# Fitting an antibody to YhbY

A tryptophan, the only one in the target, sits on a helix at one side of a binding site that also takes in an extended loop and several arginines. The target is the ribosome assembly RNA-binding protein YhbY from Lactobacillaceae, and the binder is an antibody Fv.

Target sequence: MKLTGKQKRFLRARANRLRPIFEIGKNGPSAVWLTEIQRALASRELIKVNVLQNSATSLADIQTYIETNSDVVVVQTIGKTLILFKPSNHQNHQEISKKVFSI

Starting antibody: VH: QVQLQQSGPELVRPGVSVKISCKGSGHTFTKDQMHWVRQSHVKSLEWIGVIFPQASMFNYNQRFKGKATMTVDKSSSTAYLELARLTSEDSAIYYCSRGSEPIPDLMVYWGQGTTLTVSS VL: DIMLTQSPLSLPVSLGDQASISCRSSQGVPYFENNYYLEWYLQKPGQSPKLLIYKASNRYSGVPDRFSGSGSGTDFILKISRVEAEDLGVYYCFQNLDSPYTFGGGTKLEIK

The predicted pose of the binder on its target:
Amino acid sequence: MKLTGKQKRFLRARANRLRPIFEIGKNGPSAVWLTEIQRALASRELIKVNVLQNSATSLADIQTYIETNSDVVVVQTIGKTLILFKPSNHQNHQEISKKVFSI
Amino acid sequence: QVQLQQSGPELVRPGVSVKISCKGSGHTFTKDQMHWVRQSHVKSLEWIGVIFPQASMFNYNQRFKGKATMTVDKSSSTAYLELARLTSEDSAIYYCSRGSEPIPDLMVYWGQGTTLTVSS
Amino acid sequence: DIMLTQSPLSLPVSLGDQASISCRSSQGVPYFENNYYLEWYLQKPGQSPKLLIYKASNRYSGVPDRFSGSGSGTDFILKISRVEAEDLGVYYCFQNLDSPYTFGGGTKLEIK
Repeated sequence: MKLTGKQKRFLRARANRLRPIFEIGKNGPSAVWLTEIQRALASRELIKVNVLQNSATSLADIQTYIETNSDVVVVQTIGKTLILFKPSNHQNHQEISKKVFSI
Repeated sequence: QVQLQQSGPELVRPGVSVKISCKGSGHTFTKDQMHWVRQSHVKSLEWIGVIFPQASMFNYNQRFKGKATMTVDKSSSTAYLELARLTSEDSAIYYCSRGSEPIPDLMVYWGQGTTLTVSS
Repeated sequence: DIMLTQSPLSLPVSLGDQASISCRSSQGVPYFENNYYLEWYLQKPGQSPKLLIYKASNRYSGVPDRFSGSGSGTDFILKISRVEAEDLGVYYCFQNLDSPYTFGGGTKLEIK
């Protein structure tokens, strides 16, 4: 999906108060890895993840993998950090996406 | 039925390392997050971190970076917590815990605990 | 770090009483956009903790309906409508909004 600049700015502002919930190891992205990311997003909708410095895969390649193989939005990359967004299908977990799409 | 079996009690001297095991049963071991939590008389319950066995993903409580190392052996369905440079402040009961569908990030199933005593 | 302060430290009761246990977060709230990342656990003597409540007010599967969680902002309450012997032990609140995830100090529910 595509977000407006205003929607992305909202998500970045909210993500500033978050700490990374995962660090991604040196094995690079995989289908299993992306499945776990999407499970976390189903509960949280907005997360930060870090990539270990010794990873063989660049942050840009990780972003491309995510965007090619899922509907997860990469809101921002900063240093070794990705900020990820996906609307939840569970009504009890949709507070962020409801706000984002009202903008 | 999910069961987590932890290794037995440890009595060690300060300055050494110890490795605690947590063996899961069934095929779900590799699908879910594995948390480590310790419980001491002084600080009560402390979350140490979480590891995702198949995805090479983890998160450590910053207080335990350099102290604790979480690993997984998928072939034996066993998670490990290694604790380094032990002091008496590390004396505690150490628990492993994992989530369950449909809410995999909760701490639903717990091991029985491993008592670590660090004394001179 | 988000610190969770529980009160009371010890709560003596008679069987059949109602009990209330408080959990207060010290700064920031254990929520994000009205999702409260606060859980309650019971640890019975000699046992591992057991999950009771997640997201402040949702009972986990198999938890008796005499347990209820509520609260908002920085203040959260666990209520037990009619205390039974199996409910005795130490209750902990827990937040998983922001790393490091943290527990409250515990509240011991015990017989008068």

Every structure and binding effect here is computed, not measured. Numbering is sequential along each chain, and residues not marked heavy-chain or light-chain belong to the target. Each design is compared with the template, the best design so far, which stays in place unless a mutation is carried forward.

## Arg44 and the helix bearing Trp33

Should light-chain Y37I go into an affinity-maturation round? It is optional, since predicted binding is about the same. In CDR-L1, light-chain Tyr37 lies against Arg44, which isoleucine only grazes. The heavy chain also loses a salt bridge to Arg39 and a hydrogen bond to Asn27, so these contacts seem dispensable in this setting.

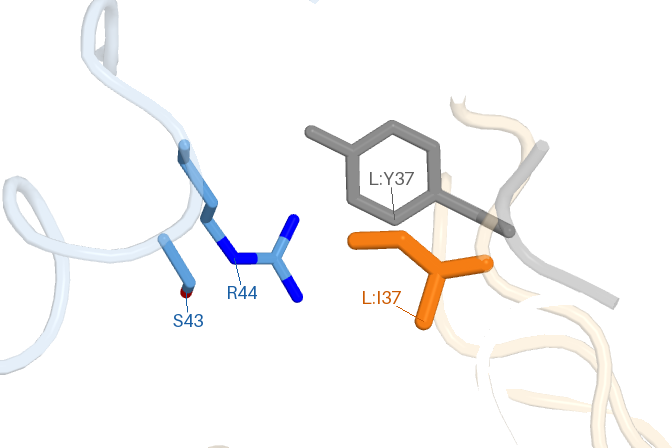
Light-chain Y37I beside Ser43 and Arg44, with the old side chain gray, the new one orange and target residues blue. The close-ups each come from a single predicted structure, whose polar contacts are dashed; the text counts only contacts that most of the models share.

Suppose someone claims that heavy-chain Q54D makes a better binder. Do you agree? Yes, it is predicted to bind far better, and it becomes the template. The glutamine in CDR-H2 rests on Val32, while the shorter aspartate hardly reaches it. Some contacts disappear, but heavy-chain Val50, Pro53 and Ser56 now meet Phe22, Glu36 and Trp33, respectively. The benefit may come from letting the loop settle differently.

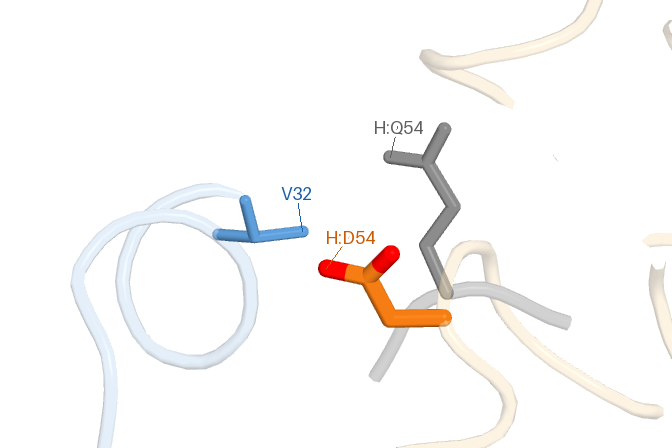
Heavy-chain Q54D next to Val32.

Could heavy-chain F52N give a tighter hold? No, the modelled hold stays similar. The CDR-H2 phenylalanine touches Phe22 and Glu36, whereas asparagine keeps only Glu36, and heavy-chain Val50 also leaves Phe22. An aromatic ring is apparently not essential here.

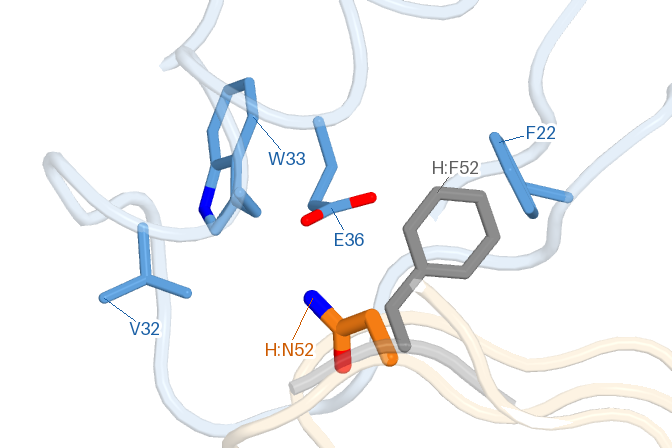
Heavy-chain F52N with Phe22, Val32, Trp33 and Glu36.

What does light-chain Y37V do to affinity? It sharply reduces the predicted affinity. The tyrosine only brushes Arg44 in this template, and valine makes no lasting contact. Light-chain Phe32 loses Arg17 and Leu46, and heavy-chain Pro53 loses Glu36. The tyrosine may support its own loop, though isoleucine was tolerated in the earlier template.

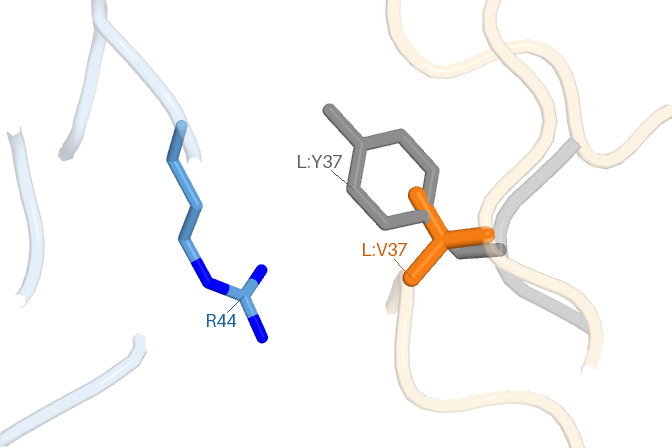
Light-chain Y37V near Arg44.

## The basic patch and the neighboring loop

Is binding up, down or flat after light-chain E33T? Far down, in the prediction. Light-chain Glu33, in CDR-L1, forms salt bridges with Arg14 and Lys99 and lies against Ile96. Threonine hydrogen-bonds to Glu95 instead. Being short and neutral, it cannot pair with the two positive charges, which probably explains the loss.

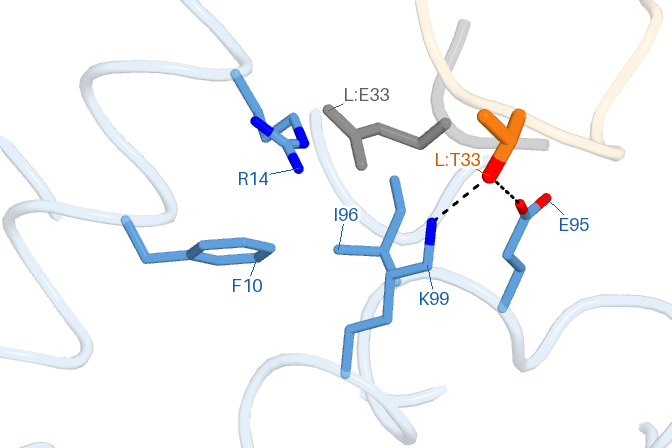
Light-chain E33T among Phe10, Arg14, Glu95, Ile96 and Lys99.

Does light-chain D98G belong in a maturation round? No, it is expected to undermine binding severely. The CDR-L3 aspartate forms a salt bridge with Arg17 and leans on Arg19. Glycine merely skims Ile21, and light-chain Phe32 loses Arg17 too. Removing the charge and loosening the backbone could both contribute.

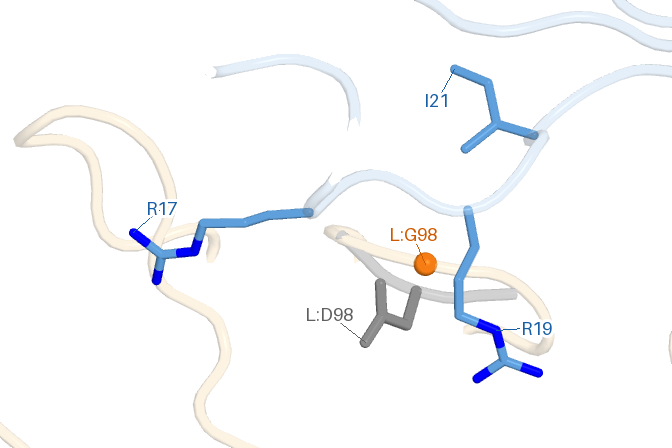
Light-chain D98G with Arg17, Arg19 and Ile21.

Would you agree that light-chain E33K is a better binder? No, it is computed to bind far worse. The variant has no reliable placement on the target, so its contacts cannot be read. A positive lysine would plausibly be repelled by Arg14 and Lys99, the glutamate's partners.

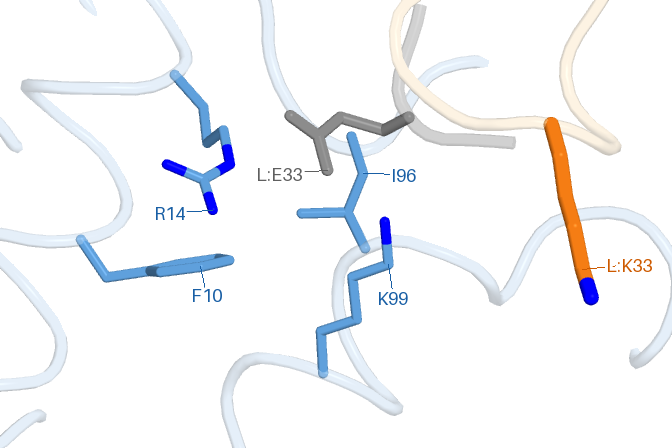
Light-chain E33K laid onto the template's pose, with Phe10, Arg14, Ile96 and Lys99.

Might heavy-chain N59Y tighten the grip? No, the predicted grip is much looser. The CDR-H2 asparagine touches Ile21 and hydrogen-bonds to its backbone. Tyrosine spreads across Pro20, Ile21, Phe22 and Glu23 but gives up that bond. A well-placed polar contact seems worth more here than extra covered surface.

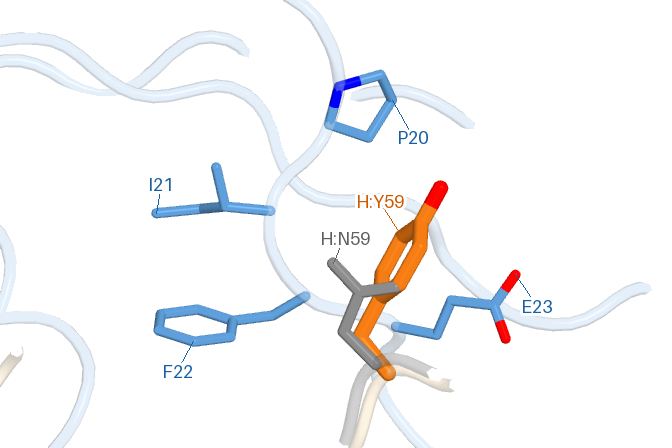
Heavy-chain N59Y along Pro20, Ile21, Phe22 and Glu23.

## Around Glu36 and the arginines

How does heavy-chain F52L affect affinity? It lowers the computed affinity. Leucine touches Phe22 and Glu36 just as phenylalanine does, but heavy-chain Val50 and Pro53 lose their contacts with those residues. Its branched shape may disturb the loop, although the contacts do not clearly show why it fares worse than asparagine.

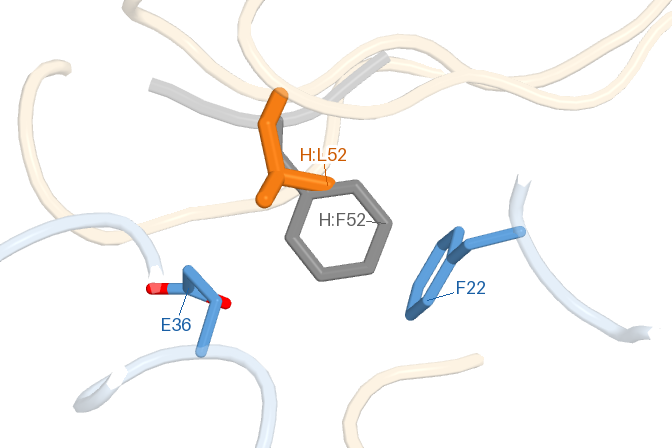
Heavy-chain F52L with Phe22 and Glu36.

Up, down or flat: where does light-chain Y37W take binding? Down, by prediction. Tryptophan presses on Ser43 and Arg44, where tyrosine makes only glancing contact with Arg44. Despite some gains elsewhere, light-chain Asp1 loses its salt bridge to Arg19, light-chain Phe32 leaves Arg17, and heavy-chain Pro102 leaves His90. The larger ring may shift the antibody's seating.

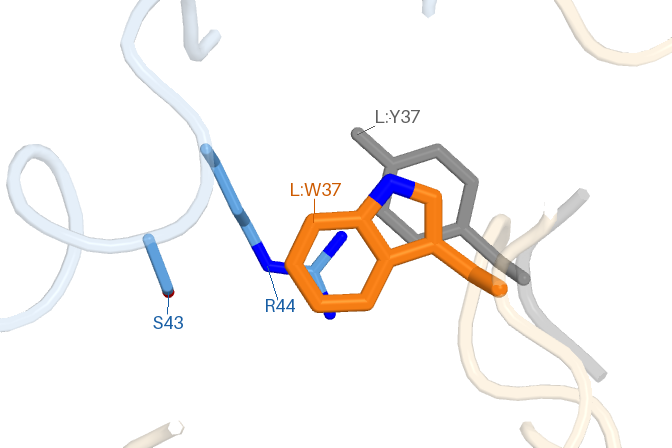
Light-chain Y37W beside Ser43 and Arg44.

Should heavy-chain P53V be taken into maturation? No, it is predicted to weaken binding. The CDR-H2 proline rests on Glu36, while valine finds no stable partner. Proline's ring restricts the backbone and may hold this turn against the helix.

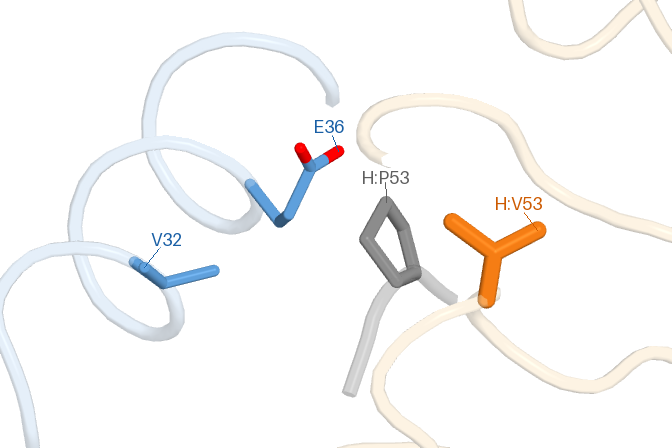
Heavy-chain P53V near Val32 and Glu36.

Is it fair to claim that light-chain D98N binds better? No, it binds worse in the model. Asparagine stays against Arg19 and hydrogen-bonds to the backbones of Arg17 and Arg19, but the salt bridge is gone, as is the contact between light-chain Phe32 and Arg17. The penalty is milder than with glycine, suggesting that shape and polarity make up for part of the missing charge.

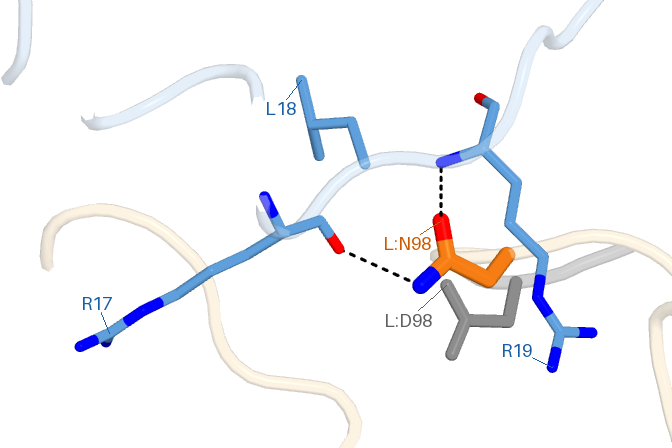
Light-chain D98N with Arg17, Leu18 and Arg19.

## From Arg39 across the loop and helix

Could heavy-chain K31S strengthen the hold? Yes, the predicted hold is tighter, and this design becomes the template. The CDR-H1 lysine hydrogen-bonds to Arg39 through its backbone, while serine only lightly touches Glu36 and Arg39. Farther off, light-chain Asn35 meets Glu95 and light-chain Tyr54 meets His93. Removing a positive charge near Arg39 may relieve repulsion.

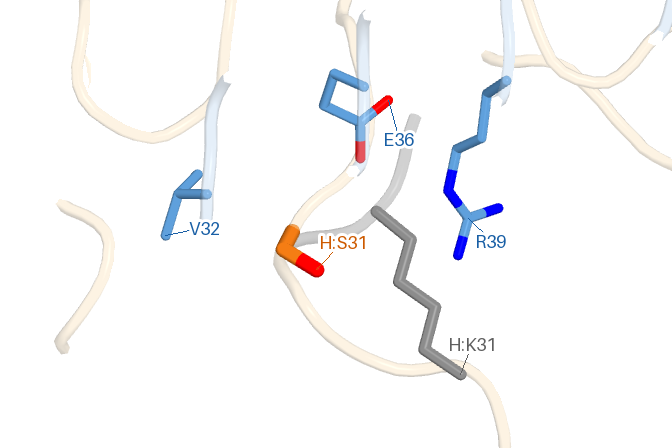
Heavy-chain K31S with Val32, Glu36 and Arg39.

What happens to affinity with light-chain S99W? The predicted affinity falls steeply. This CDR-L3 serine makes a backbone hydrogen bond to Arg19, whereas tryptophan scarcely reaches Arg19 and Pro20. Light-chain Asp1 loses its salt bridge to Arg19, and light-chain Val29 its backbone bond to Arg17. The bulky ring probably prevents a close approach.

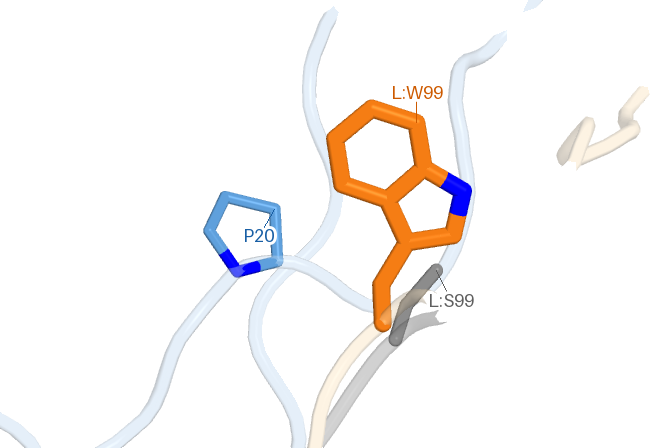
Light-chain S99W beside Pro20.

Does binding rise, fall or stay flat with heavy-chain S56N? It is computed to fall. The CDR-H2 serine pairs backbone to backbone with Gly25 and touches Trp33. Asparagine keeps that pairing and adds bonds to the Gly25 and Gly28 backbones, but leaves Trp33. Heavy-chain Met57 loses Glu23, and heavy-chain Asp105 its bond to Ser43, so the local gains may come at the expense of overall fit.

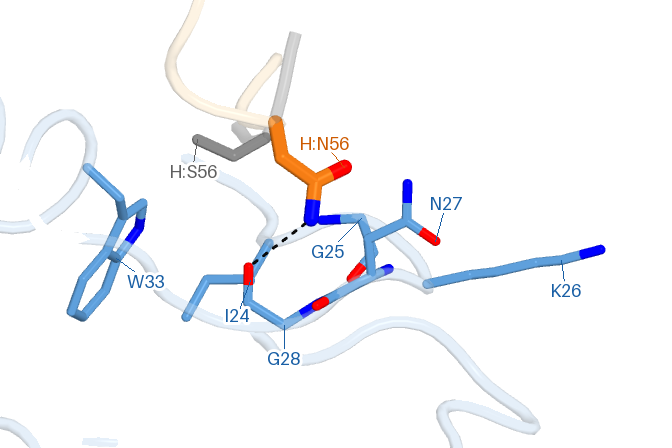
Heavy-chain S56N with Ile24, Gly25, Lys26, Asn27, Gly28 and Trp33.

Is light-chain Y101R worth including in maturation? No, it is expected to damage binding badly. The CDR-L3 tyrosine hydrogen-bonds to Arg44, while arginine makes no consistent contact. The antibody also loses bonds to Arg19, Ile21 and Ser43. Placing a positive charge near Arg44 is a likely cause.

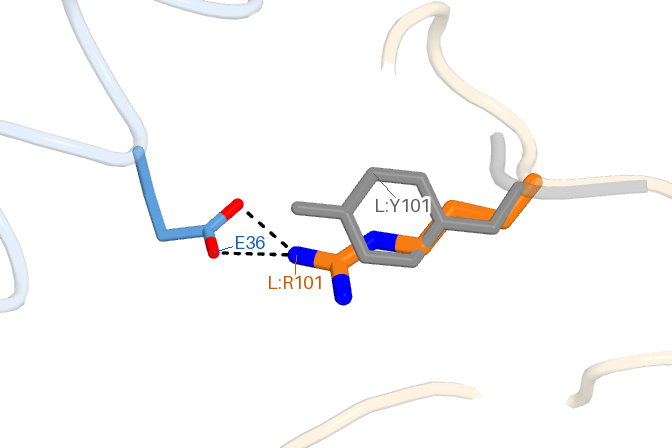
Light-chain Y101R with Glu36, showing the template laid onto the new pose.

Agree or disagree: is heavy-chain P53E an improvement? Disagree, as its predicted binding is weaker. Proline touches both Val32 and Glu36 in this template, and glutamate holds neither. Repulsion from Glu36 is possible, but neutral valine also weakened predicted binding, so losing proline's shape is the simpler explanation.

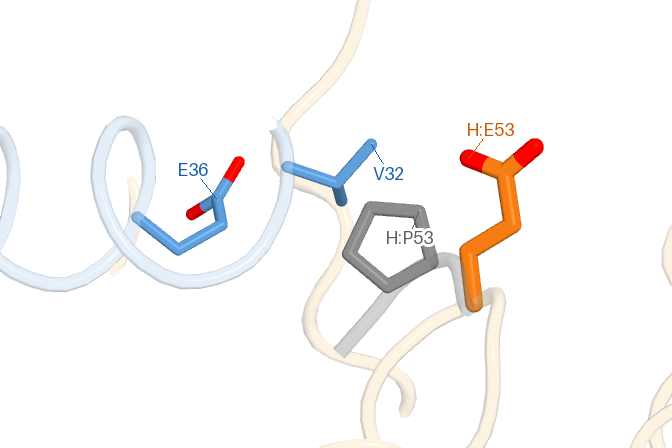
Heavy-chain P53E near Val32 and Glu36.

Would heavy-chain F52Y hold the target more tightly? No, the modelled hold loosens. Phenylalanine now contacts Phe22, Trp33 and Glu36, but tyrosine retains only Glu36. The added hydroxyl may crowd the space. Asparagine lost Phe22 without penalty, so lost ring contact alone is an incomplete explanation.

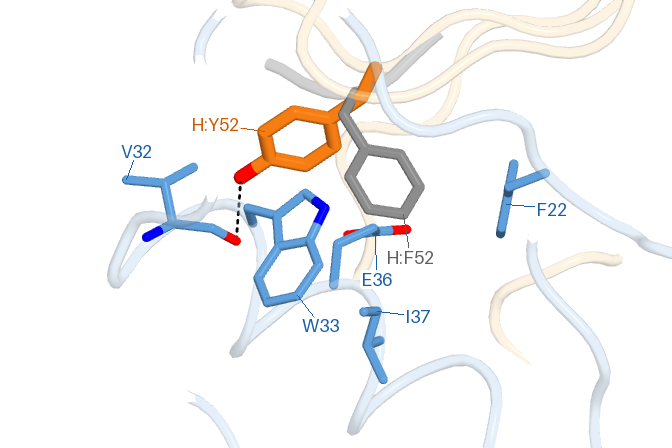
Heavy-chain F52Y among Phe22, Val32, Trp33, Glu36 and Ile37.

## What YhbY wants from a binder

The best design carries heavy-chain Q54D/K31S. It is predicted to bind far better than the starting antibody, with a confidently modelled interface.

Final antibody: VH: QVQLQQSGPELVRPGVSVKISCKGSGHTFTSDQMHWVRQSHVKSLEWIGVIFPDASMFNYNQRFKGKATMTVDKSSSTAYLELARLTSEDSAIYYCSRGSEPIPDLMVYWGQGTTLTVSS VL: DIMLTQSPLSLPVSLGDQASISCRSSQGVPYFENNYYLEWYLQKPGQSPKLLIYKASNRYSGVPDRFSGSGSGTDFILKISRVEAEDLGVYYCFQNLDSPYTFGGGTKLEIK

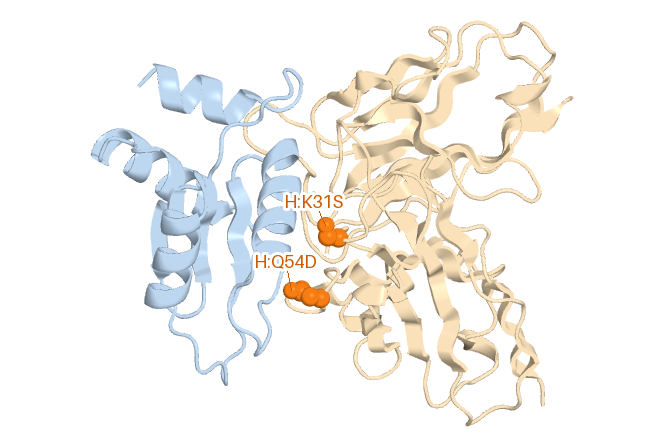
The final complex, with the target pale blue, the binder pale orange and side chains that differ from the start as orange spheres.

The predictions favor acids facing the target's basic residues: light-chain Glu33 at Arg14 and Lys99, and light-chain Asp98 at Arg17. Heavy-chain Asp32 and Asp105 also pair with Arg39 and Arg44, though neither was varied.

Along the target's loop, they favor compact residues that preserve hydrogen bonds involving the backbone: light-chain Ser99 at Arg19, heavy-chain Asn59 at Ile21 and heavy-chain Ser56 at Gly25. Against the helix, they favor heavy-chain Pro53 and short polar residues at heavy-chain positions 31 and 54. Heavy-chain position 52 accepts phenylalanine or asparagine more readily than leucine or tyrosine. Near Arg44, tyrosine suits light-chain positions 37 and 101.

The predictions argue against neutralizing the light-chain acids at positions 33 and 98, putting positive charge near Arg14, Lys99 or Arg44, and adding bulk along the loop. Touching more of the target does not by itself improve predicted binding.